Target, LexA repressor DNA-binding domain-containing protein (possibly a single domain of it): MDINYKIIDTQRIIDYITSFPKGVSVEEIIQNSGADKLRVYPALFELEQSGFLEVLKREELGAPIMVRKRIH

Starting nanobody, numbered sequentially along the chain: QVQLVESGGGLVQAGGSLRLSCAASRSDVTVLLMGWYRQAPGKQRELVADIQRSGKANYADSVKGRFTIARDNAKNTAYLQMNSLKPEDTAVYYCNAVVLLGRVLDLWGQGTQVTVSS

This is the structural model for those sequences.
């Protein structure tokens, strides 16, 4: 049986973000969500493109620093 | 090509109950998060409840103890049982789901009117 790490890591990131409706840092997601840190930034990119989250703060090079679940 | 199919809204007297349903139109998606938001006229859309794939639920303070969300993962369906309804619960209720189908999709239903008369 193959483990689908994309499902597992995406779920862990979603669960963490939904627990903090005012926002959460990307560093907190890396340290505390249980998701593999190498998958965090790609997952956040997909979640942003889907409309699930919005980025509250970015680094100069564009990487997200703070995110939260978007209300439409 | 995946859609959310909503049902269950309507008009009800204060103190009454309604049950909303929301199903993904395909069985081959993985539903990571499902829930409902609501929007009353002139107000911002607000979260009512959501439920993780694990079954862990989260509720707005205004509905705790009165509303219950559940999901059936085999049917990719969520249910919102709304008890002890108040006129303040009057709103359009929107189903929302975050799914994986090759990529992440954040899906929204078209909305279901719930009207609670005094």

All structures here are computer models, and the effects on binding are predicted from them rather than measured.

Val29→Phe + Leu33→Gly, both in the binder's CDR1, ranks better than the starting design. Position 29 makes no consistent contact with either side chain, while glycine gives up the contacts of Leu33 with target Ile14 and Thr18. The nanobody shifts: its Leu32 reaches target Ile7, Asn96 takes over from Tyr37 in hydrogen bonding to target Lys69, and Gly102 loses a backbone bond to target Lys6. Removing the leucine may let the binder settle differently, but neither replacement is tested alone. This variant becomes the reference, the design that new variants are built on and compared with.

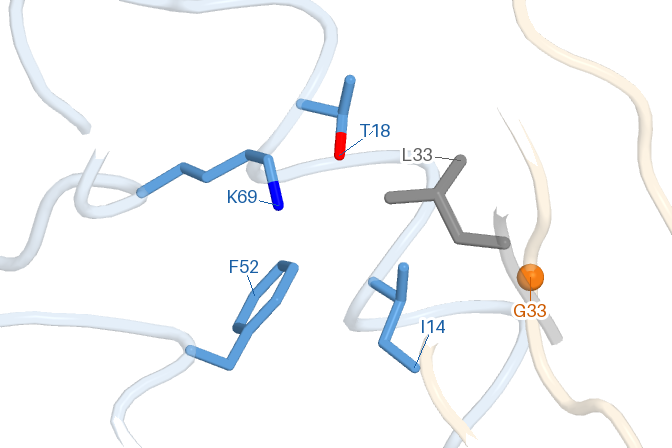
Leu33→Gly beside target Ile14, Thr18, Phe52 and Lys69, with the old side chain gray, the new residue orange and the target's residues blue. In every panel, a dashed line is a polar contact in that particular model; the text goes by what most predictions agree on, which may be fewer bonds.

Gln52→Arg in CDR2 is predicted to boost binding greatly. Glutamine lies against target Asp15 and hydrogen bonds to it. Arginine stays against Asp15, bonds to its backbone and also reaches target Ser19 with a hydrogen bond. Elsewhere, the backbone of binder Val31 gains a bond to target Gln11. Arginine's length and hydrogen bond donors probably suit it to spanning this turn of the target helix. Arg52 is carried forward.

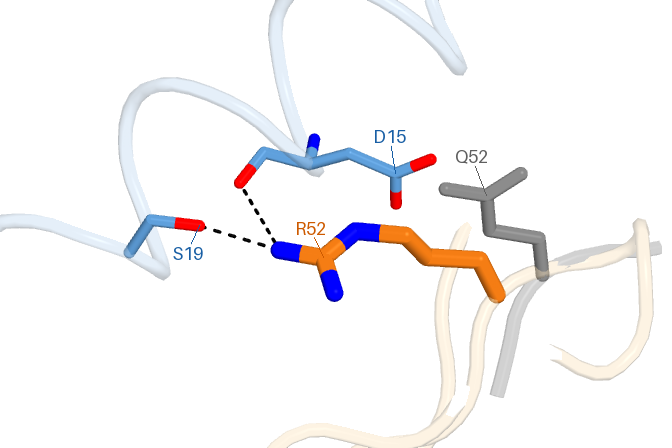
Gln52→Arg with target Asp15 and Ser19.

With Leu105→Phe + Asp106→Thr in CDR3, the modelled interaction gets much weaker. Asp106 rests against target Ser50, Gly51 and Phe52, and Leu105 only grazes Ser50. The variant docks differently, with Thr106 brushing target Ser19 and Phe105 finding no lasting partner. Losing the aspartate's fit is a plausible cause, although the bulkier phenylalanine could also contribute. The reference is unchanged.

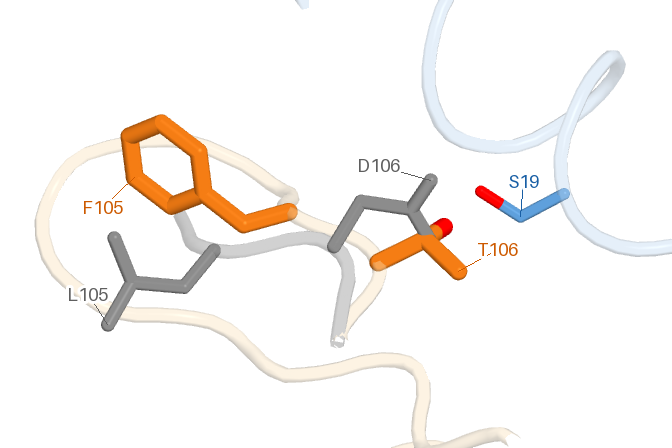
Leu105→Phe + Asp106→Thr with target Ser19, the old binder superimposed on the new pose.

Leu32→Met in CDR1 is predicted to destabilize the complex substantially. Leucine sits against Ile7, Gln11 and Ile14, along one face of a target helix. Methionine trades Ile7 for Thr10 and bonds to Gln11 through its backbone, while binder Thr30, Val31 and Val98 lose contacts. Gains in CDR3, including a salt bridge from Asp106 to target Lys69, do not compensate. Hydrophobicity alone seems insufficient here, and Leu32 stays.

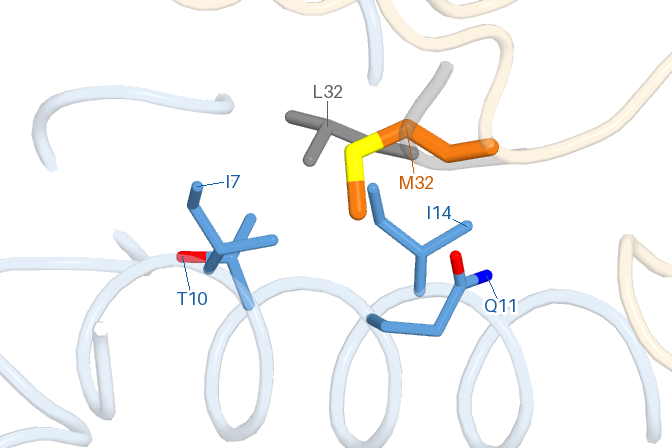
Leu32→Met among target Ile7, Thr10, Gln11 and Ile14.

The CDR3 variant Val104→Thr ranks far worse than the reference. Valine nestles against target Glu46 and Ser50, whereas threonine ends up against target Asp15 in a shifted pose. Binder Val31 and Leu32 lose their hold on target Gln11, and Arg52 its bond to target Ser19. Since threonine is close to valine in shape, the likely problem is a polar hydroxyl where a methyl group had been.

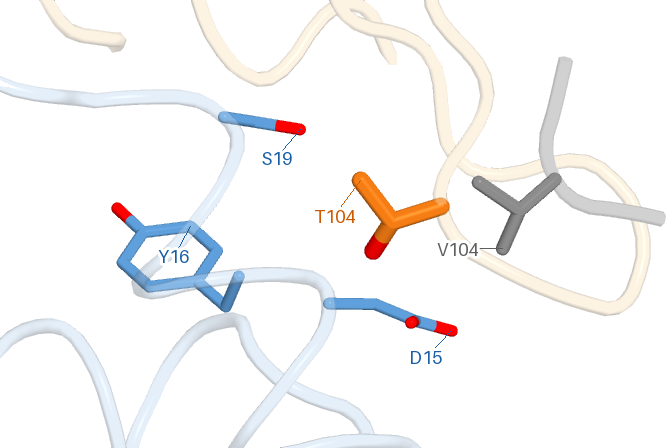
Val104→Thr with target Asp15, Tyr16 and Ser19, the old binder superimposed on the new pose.

Leu32→Ile is predicted to be strongly deleterious. Isoleucine touches target Thr10 and Gln11 but misses Ile7 and Ile14, leucine's hydrophobic partners. The hydrogen bonds from binder Val31 to target Gln11 and from binder Arg52 to target Ser19 also disappear. The two side chains are isomers, which points to shape: branching next to the backbone probably fits this helix less well.

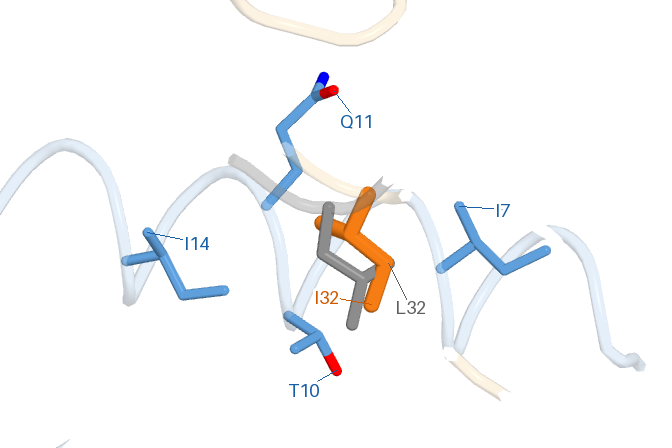
Leu32→Ile beside target Ile7, Thr10, Gln11 and Ile14.

Thr30→Tyr + Asn58→Gln, in CDR1 and CDR2, is predicted to diminish binding sharply. Tyrosine keeps threonine's contact with target Ile7. Gln58, unlike asparagine, engages the target, bonding to the backbone of Thr18 and touching Ser19. Binder Val31 and Arg53 let go of target Gln11, but Leu32, Val104 and Asp106 gain interactions. These contacts do not explain so large a drop, and neither replacement is kept.

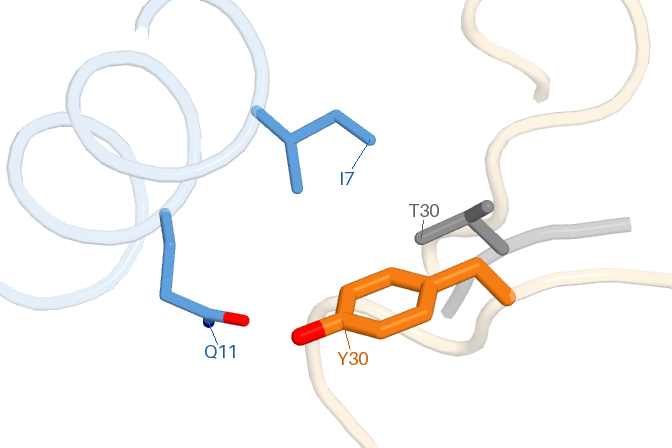
Thr30→Tyr with target Ile7 and Gln11.

Arg52→Asn makes the modelled interaction much weaker. Asparagine still hydrogen bonds to target Asp15 and also touches Gln11, but the link to Ser19 is gone. Binder Val31, Leu32 and Arg53 all lose contact with target Gln11. Together with the earlier glutamine, this suggests that a shorter, neutral amide cannot stand in for arginine, even when it engages Asp15.

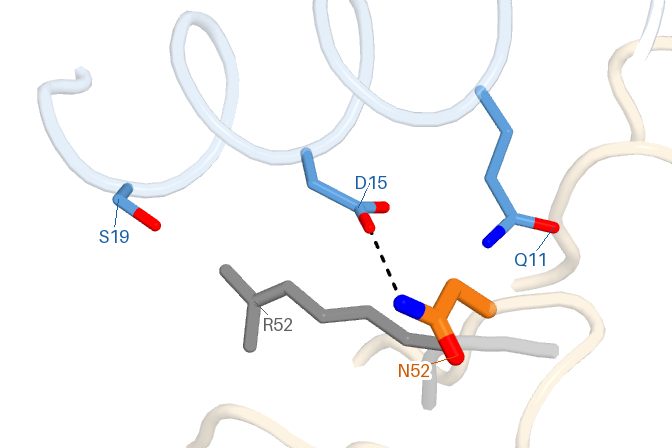
Arg52→Asn with target Gln11, Asp15 and Ser19.

Val104→Ser + Leu105→Asn ranks far worse. The model cannot place this variant reliably, so its contacts are unknown. In the reference, Val104 lies against target Glu46 and Ser50, while Leu105 is peripheral. Making both polar presumably strips useful nonpolar surface from CDR3, in line with the threonine result at 104, though the two effects cannot be separated.

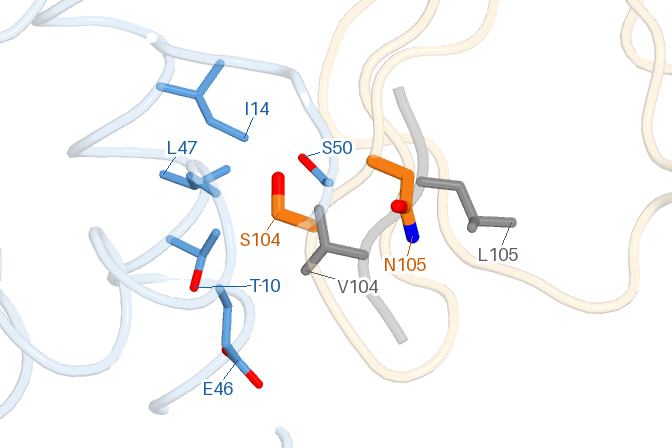
Val104→Ser + Leu105→Asn overlaid on the reference pose, with target Thr10, Ile14, Glu46, Leu47 and Ser50.

The pair Leu32→Thr + Arg52→His is predicted to destabilize the complex severely. No dependable binding mode emerges. Threonine is smaller and more polar than the leucine that covers target Ile7, Gln11 and Ile14, and histidine lacks the reach with which arginine links target Asp15 and Ser19. Both positions are sensitive on their own, so either replacement could be responsible.

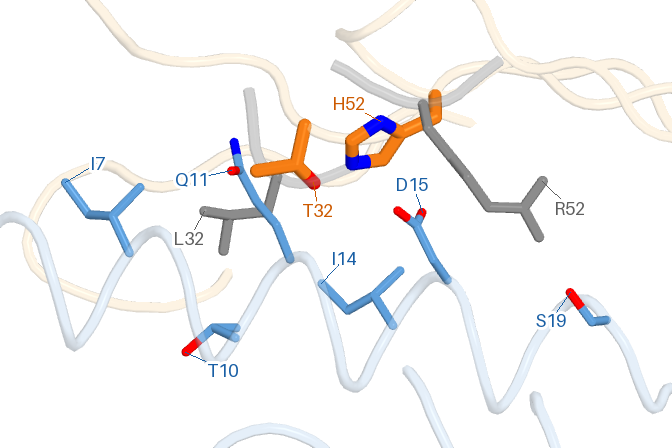
Leu32→Thr + Arg52→His with target Ile7, Thr10, Gln11, Ile14, Asp15 and Ser19.

For Leu32→Glu, the predicted effect is highly deleterious. The variant's position on the target is uncertain, leaving only the old contacts to reason from. A carboxylate in leucine's place would lie by target Ile7 and Ile14, where it would probably shed water with no opposite charge to repay the cost.

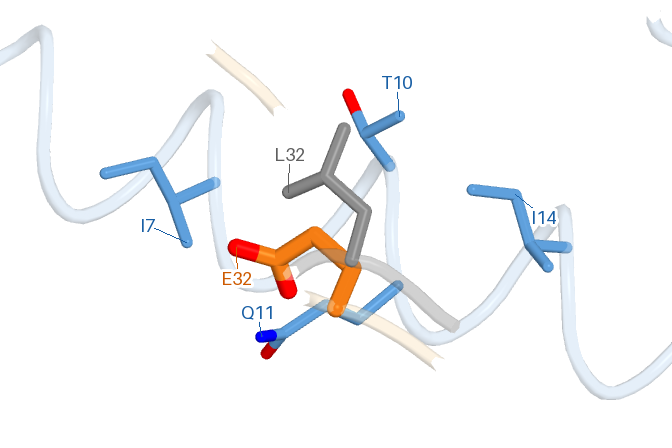
Leu32→Glu overlaid on the reference pose, with target Ile7, Thr10, Gln11 and Ile14.

Val31→Thr + Gly102→Pro, in CDR1 and CDR3, is predicted to diminish binding. Position 31 loses its backbone hydrogen bond to target Gln11. Proline gains a backbone bond to target Lys6 where glycine had no regular contact, but nearby binder Val104 comes away from target Ser50. The new bond apparently does not offset these losses, and the reference keeps Val31 and Gly102.

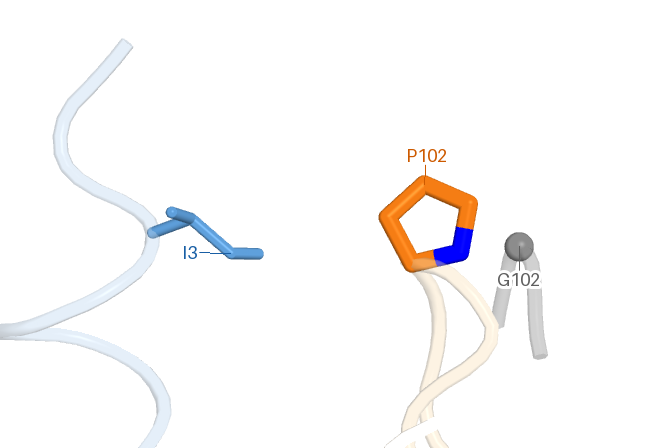
Gly102→Pro with target Ile3.

With Arg52→Gln + Asp106→Asn, the design ranks far worse. Its docking is too uncertain for contacts to be read. Returning to glutamine undoes the favorable replacement that reached target Ser19, which may be enough to account for the result. Asn106 removes a charge beside target Ser50, Gly51 and Phe52, but this pairing cannot show whether that charge matters.

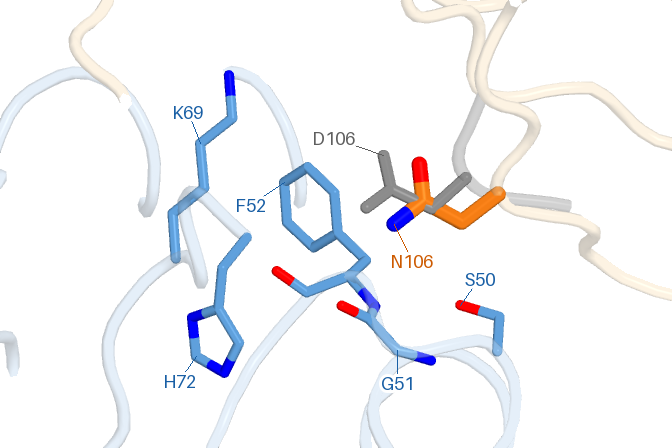
Asp106→Asn with target Ser50, Gly51, Phe52, Lys69 and His72.

Gly33→Ala + Asp50→Phe, in CDR1 and CDR2, leaves the modelled interaction far weaker. The original residues only skim target Ile14 and Thr18, respectively. Alanine lightly touches Ile14 and Asp15, and phenylalanine presses against Thr18 and Ser19. Despite polar gains by binder Arg45 and Asp106, Thr30 loses target Ile7, Val31 its bond to Gln11, and Asp106 its contact with Gly51. Added bulk at one or both sites may disturb how the binder seats.

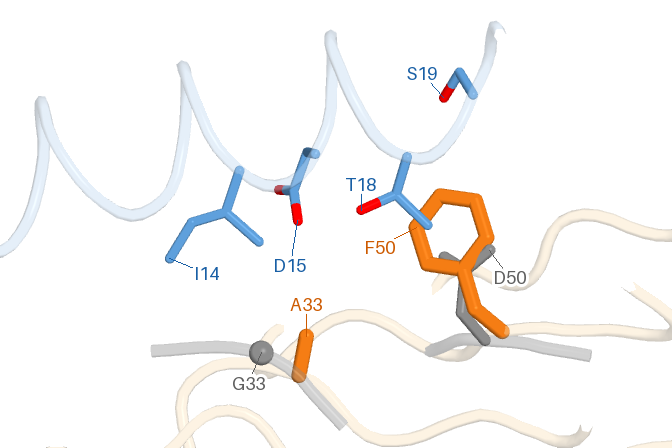
Gly33→Ala + Asp50→Phe with target Ile14, Asp15, Thr18 and Ser19.

Arg53→Gly in CDR2 is predicted to be beneficial. Arginine leans on target Gln11, whereas glycine makes a backbone hydrogen bond to target Asp15. Dropping the long side chain may let the loop lie closer to the helix. This seems to outweigh two costs: binder Asp50 now sits near the similarly charged target Asp15, and binder Leu100 leaves target Ile7. The Gly53 variant becomes the reference.

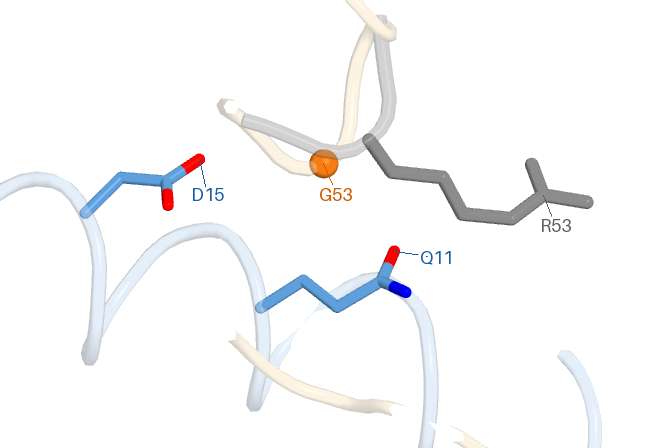
Arg53→Gly with target Gln11 and Asp15.

Leu32→Ser is predicted to diminish binding greatly. In place of leucine's close fit against target Ile7, Gln11 and Ile14, serine makes only glancing contact with Gln11, Ile14 and Asp15. The backbone bonds from binder Val31 and Gly53 vanish, and extra contacts by Leu100 and Val104 do not make up the difference. Serine is probably too small and polar to anchor CDR1.

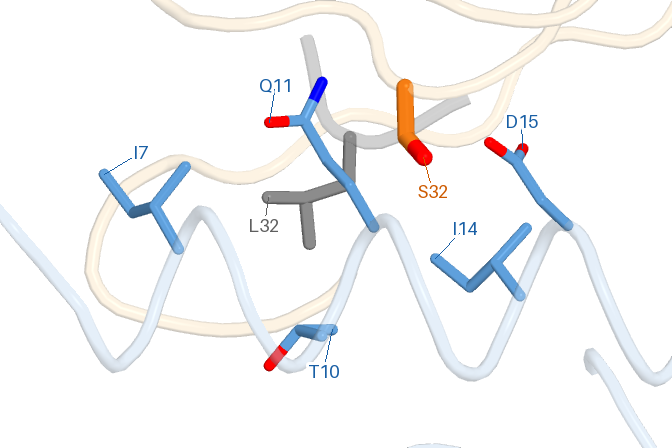
Leu32→Ser among target Ile7, Thr10, Gln11, Ile14 and Asp15.

Val104→Asn ranks far worse than the reference. The modelling yields no trustworthy arrangement of the complex, so it is unclear what replaces valine's contacts with target Glu46 and Ser50. The result agrees with the threonine and serine variants: this spot appears to favor a nonpolar side chain even though those target residues are polar.

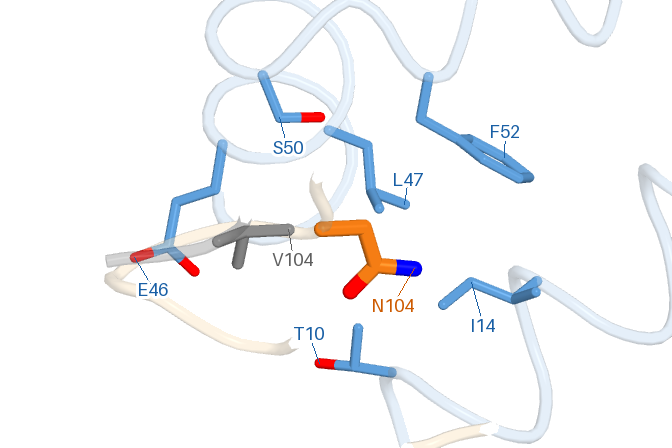
Val104→Asn overlaid on the reference pose, with target Thr10, Ile14, Glu46, Leu47, Ser50 and Phe52.

Gly53→Leu + Val98→Ile, in CDR2 and CDR3, is predicted to destabilize the complex. Leu53 retains the backbone bond to target Asp15 and adds contact with Gln11, while Ile98 meets target Ile14 and Phe52 just as valine does. Binder Asp50 is also no longer close to target Asp15. These changes look harmless or helpful and do not account for the outcome. Neither replacement is adopted.

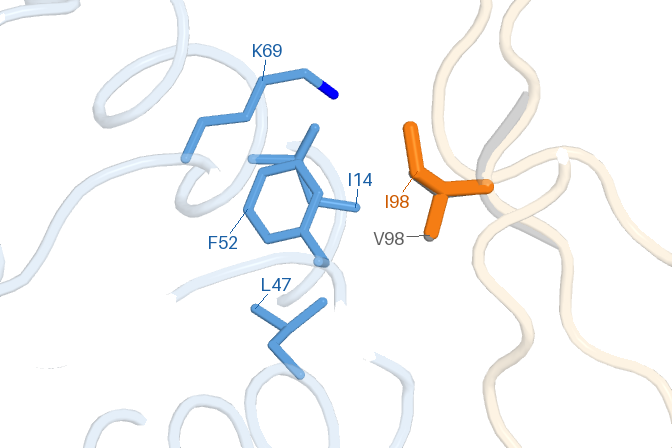
Val98→Ile with target Ile14, Leu47, Phe52 and Lys69.

The best design overall carries Val29→Phe + Leu33→Gly + Gln52→Arg + Arg53→Gly. It ranks far better than the starting nanobody, and its interface is predicted with confidence.

Final sequence: QVQLVESGGGLVQAGGSLRLSCAASRSDFTVLGMGWYRQAPGKQRELVADIRGSGKANYADSVKGRFTIARDNAKNTAYLQMNSLKPEDTAVYYCNAVVLLGRVLDLWGQGTQVTVSS

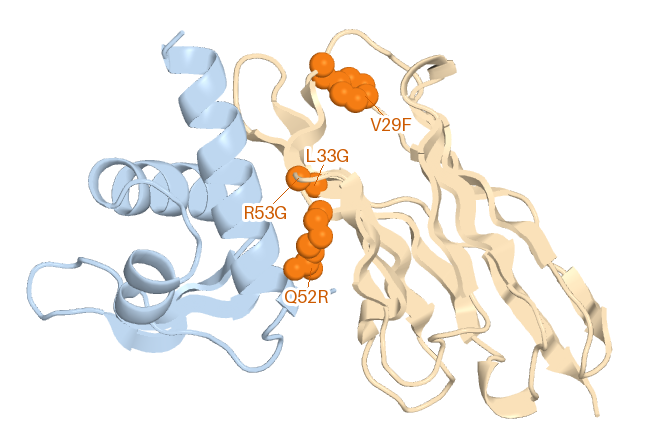
The final complex, with the target pale blue, the binder pale orange and the side chains that differ from the start shown as orange spheres.

The predictions favor a binder that follows the target helix from Ile7 to Ser19, with nonpolar contact at one end and hydrogen bonds at the other. Binder position 32 does best with leucine against target Ile7, Gln11 and Ile14, and even methionine and isoleucine fall far short. Position 52 favors arginine, which spans target Asp15 and Ser19. The backbones of binder Val31 and Gly53 add bonds to the same helix. Glycine is preferred to arginine at 53, while the evidence for glycine at 33 comes only from paired replacements.

On the neighboring surface, the models favor nonpolar Val104 against target Glu46 and Ser50. The best design also keeps Val98 against target Ile14 and Phe52, and Asp106 against target Ser50 to Phe52, though neither is varied alone. Binder Tyr37, Arg45, Asn96 and Trp108 engage the target between Lys69 and His72 and are untested.

The changes to avoid, according to the predictions, are polar or differently shaped side chains at 32, polar ones at 104, shorter ones at 52, and added bulk at 33 and 50 together. Extra contacts do not reliably improve the ranking, particularly when existing ones along the helix are lost.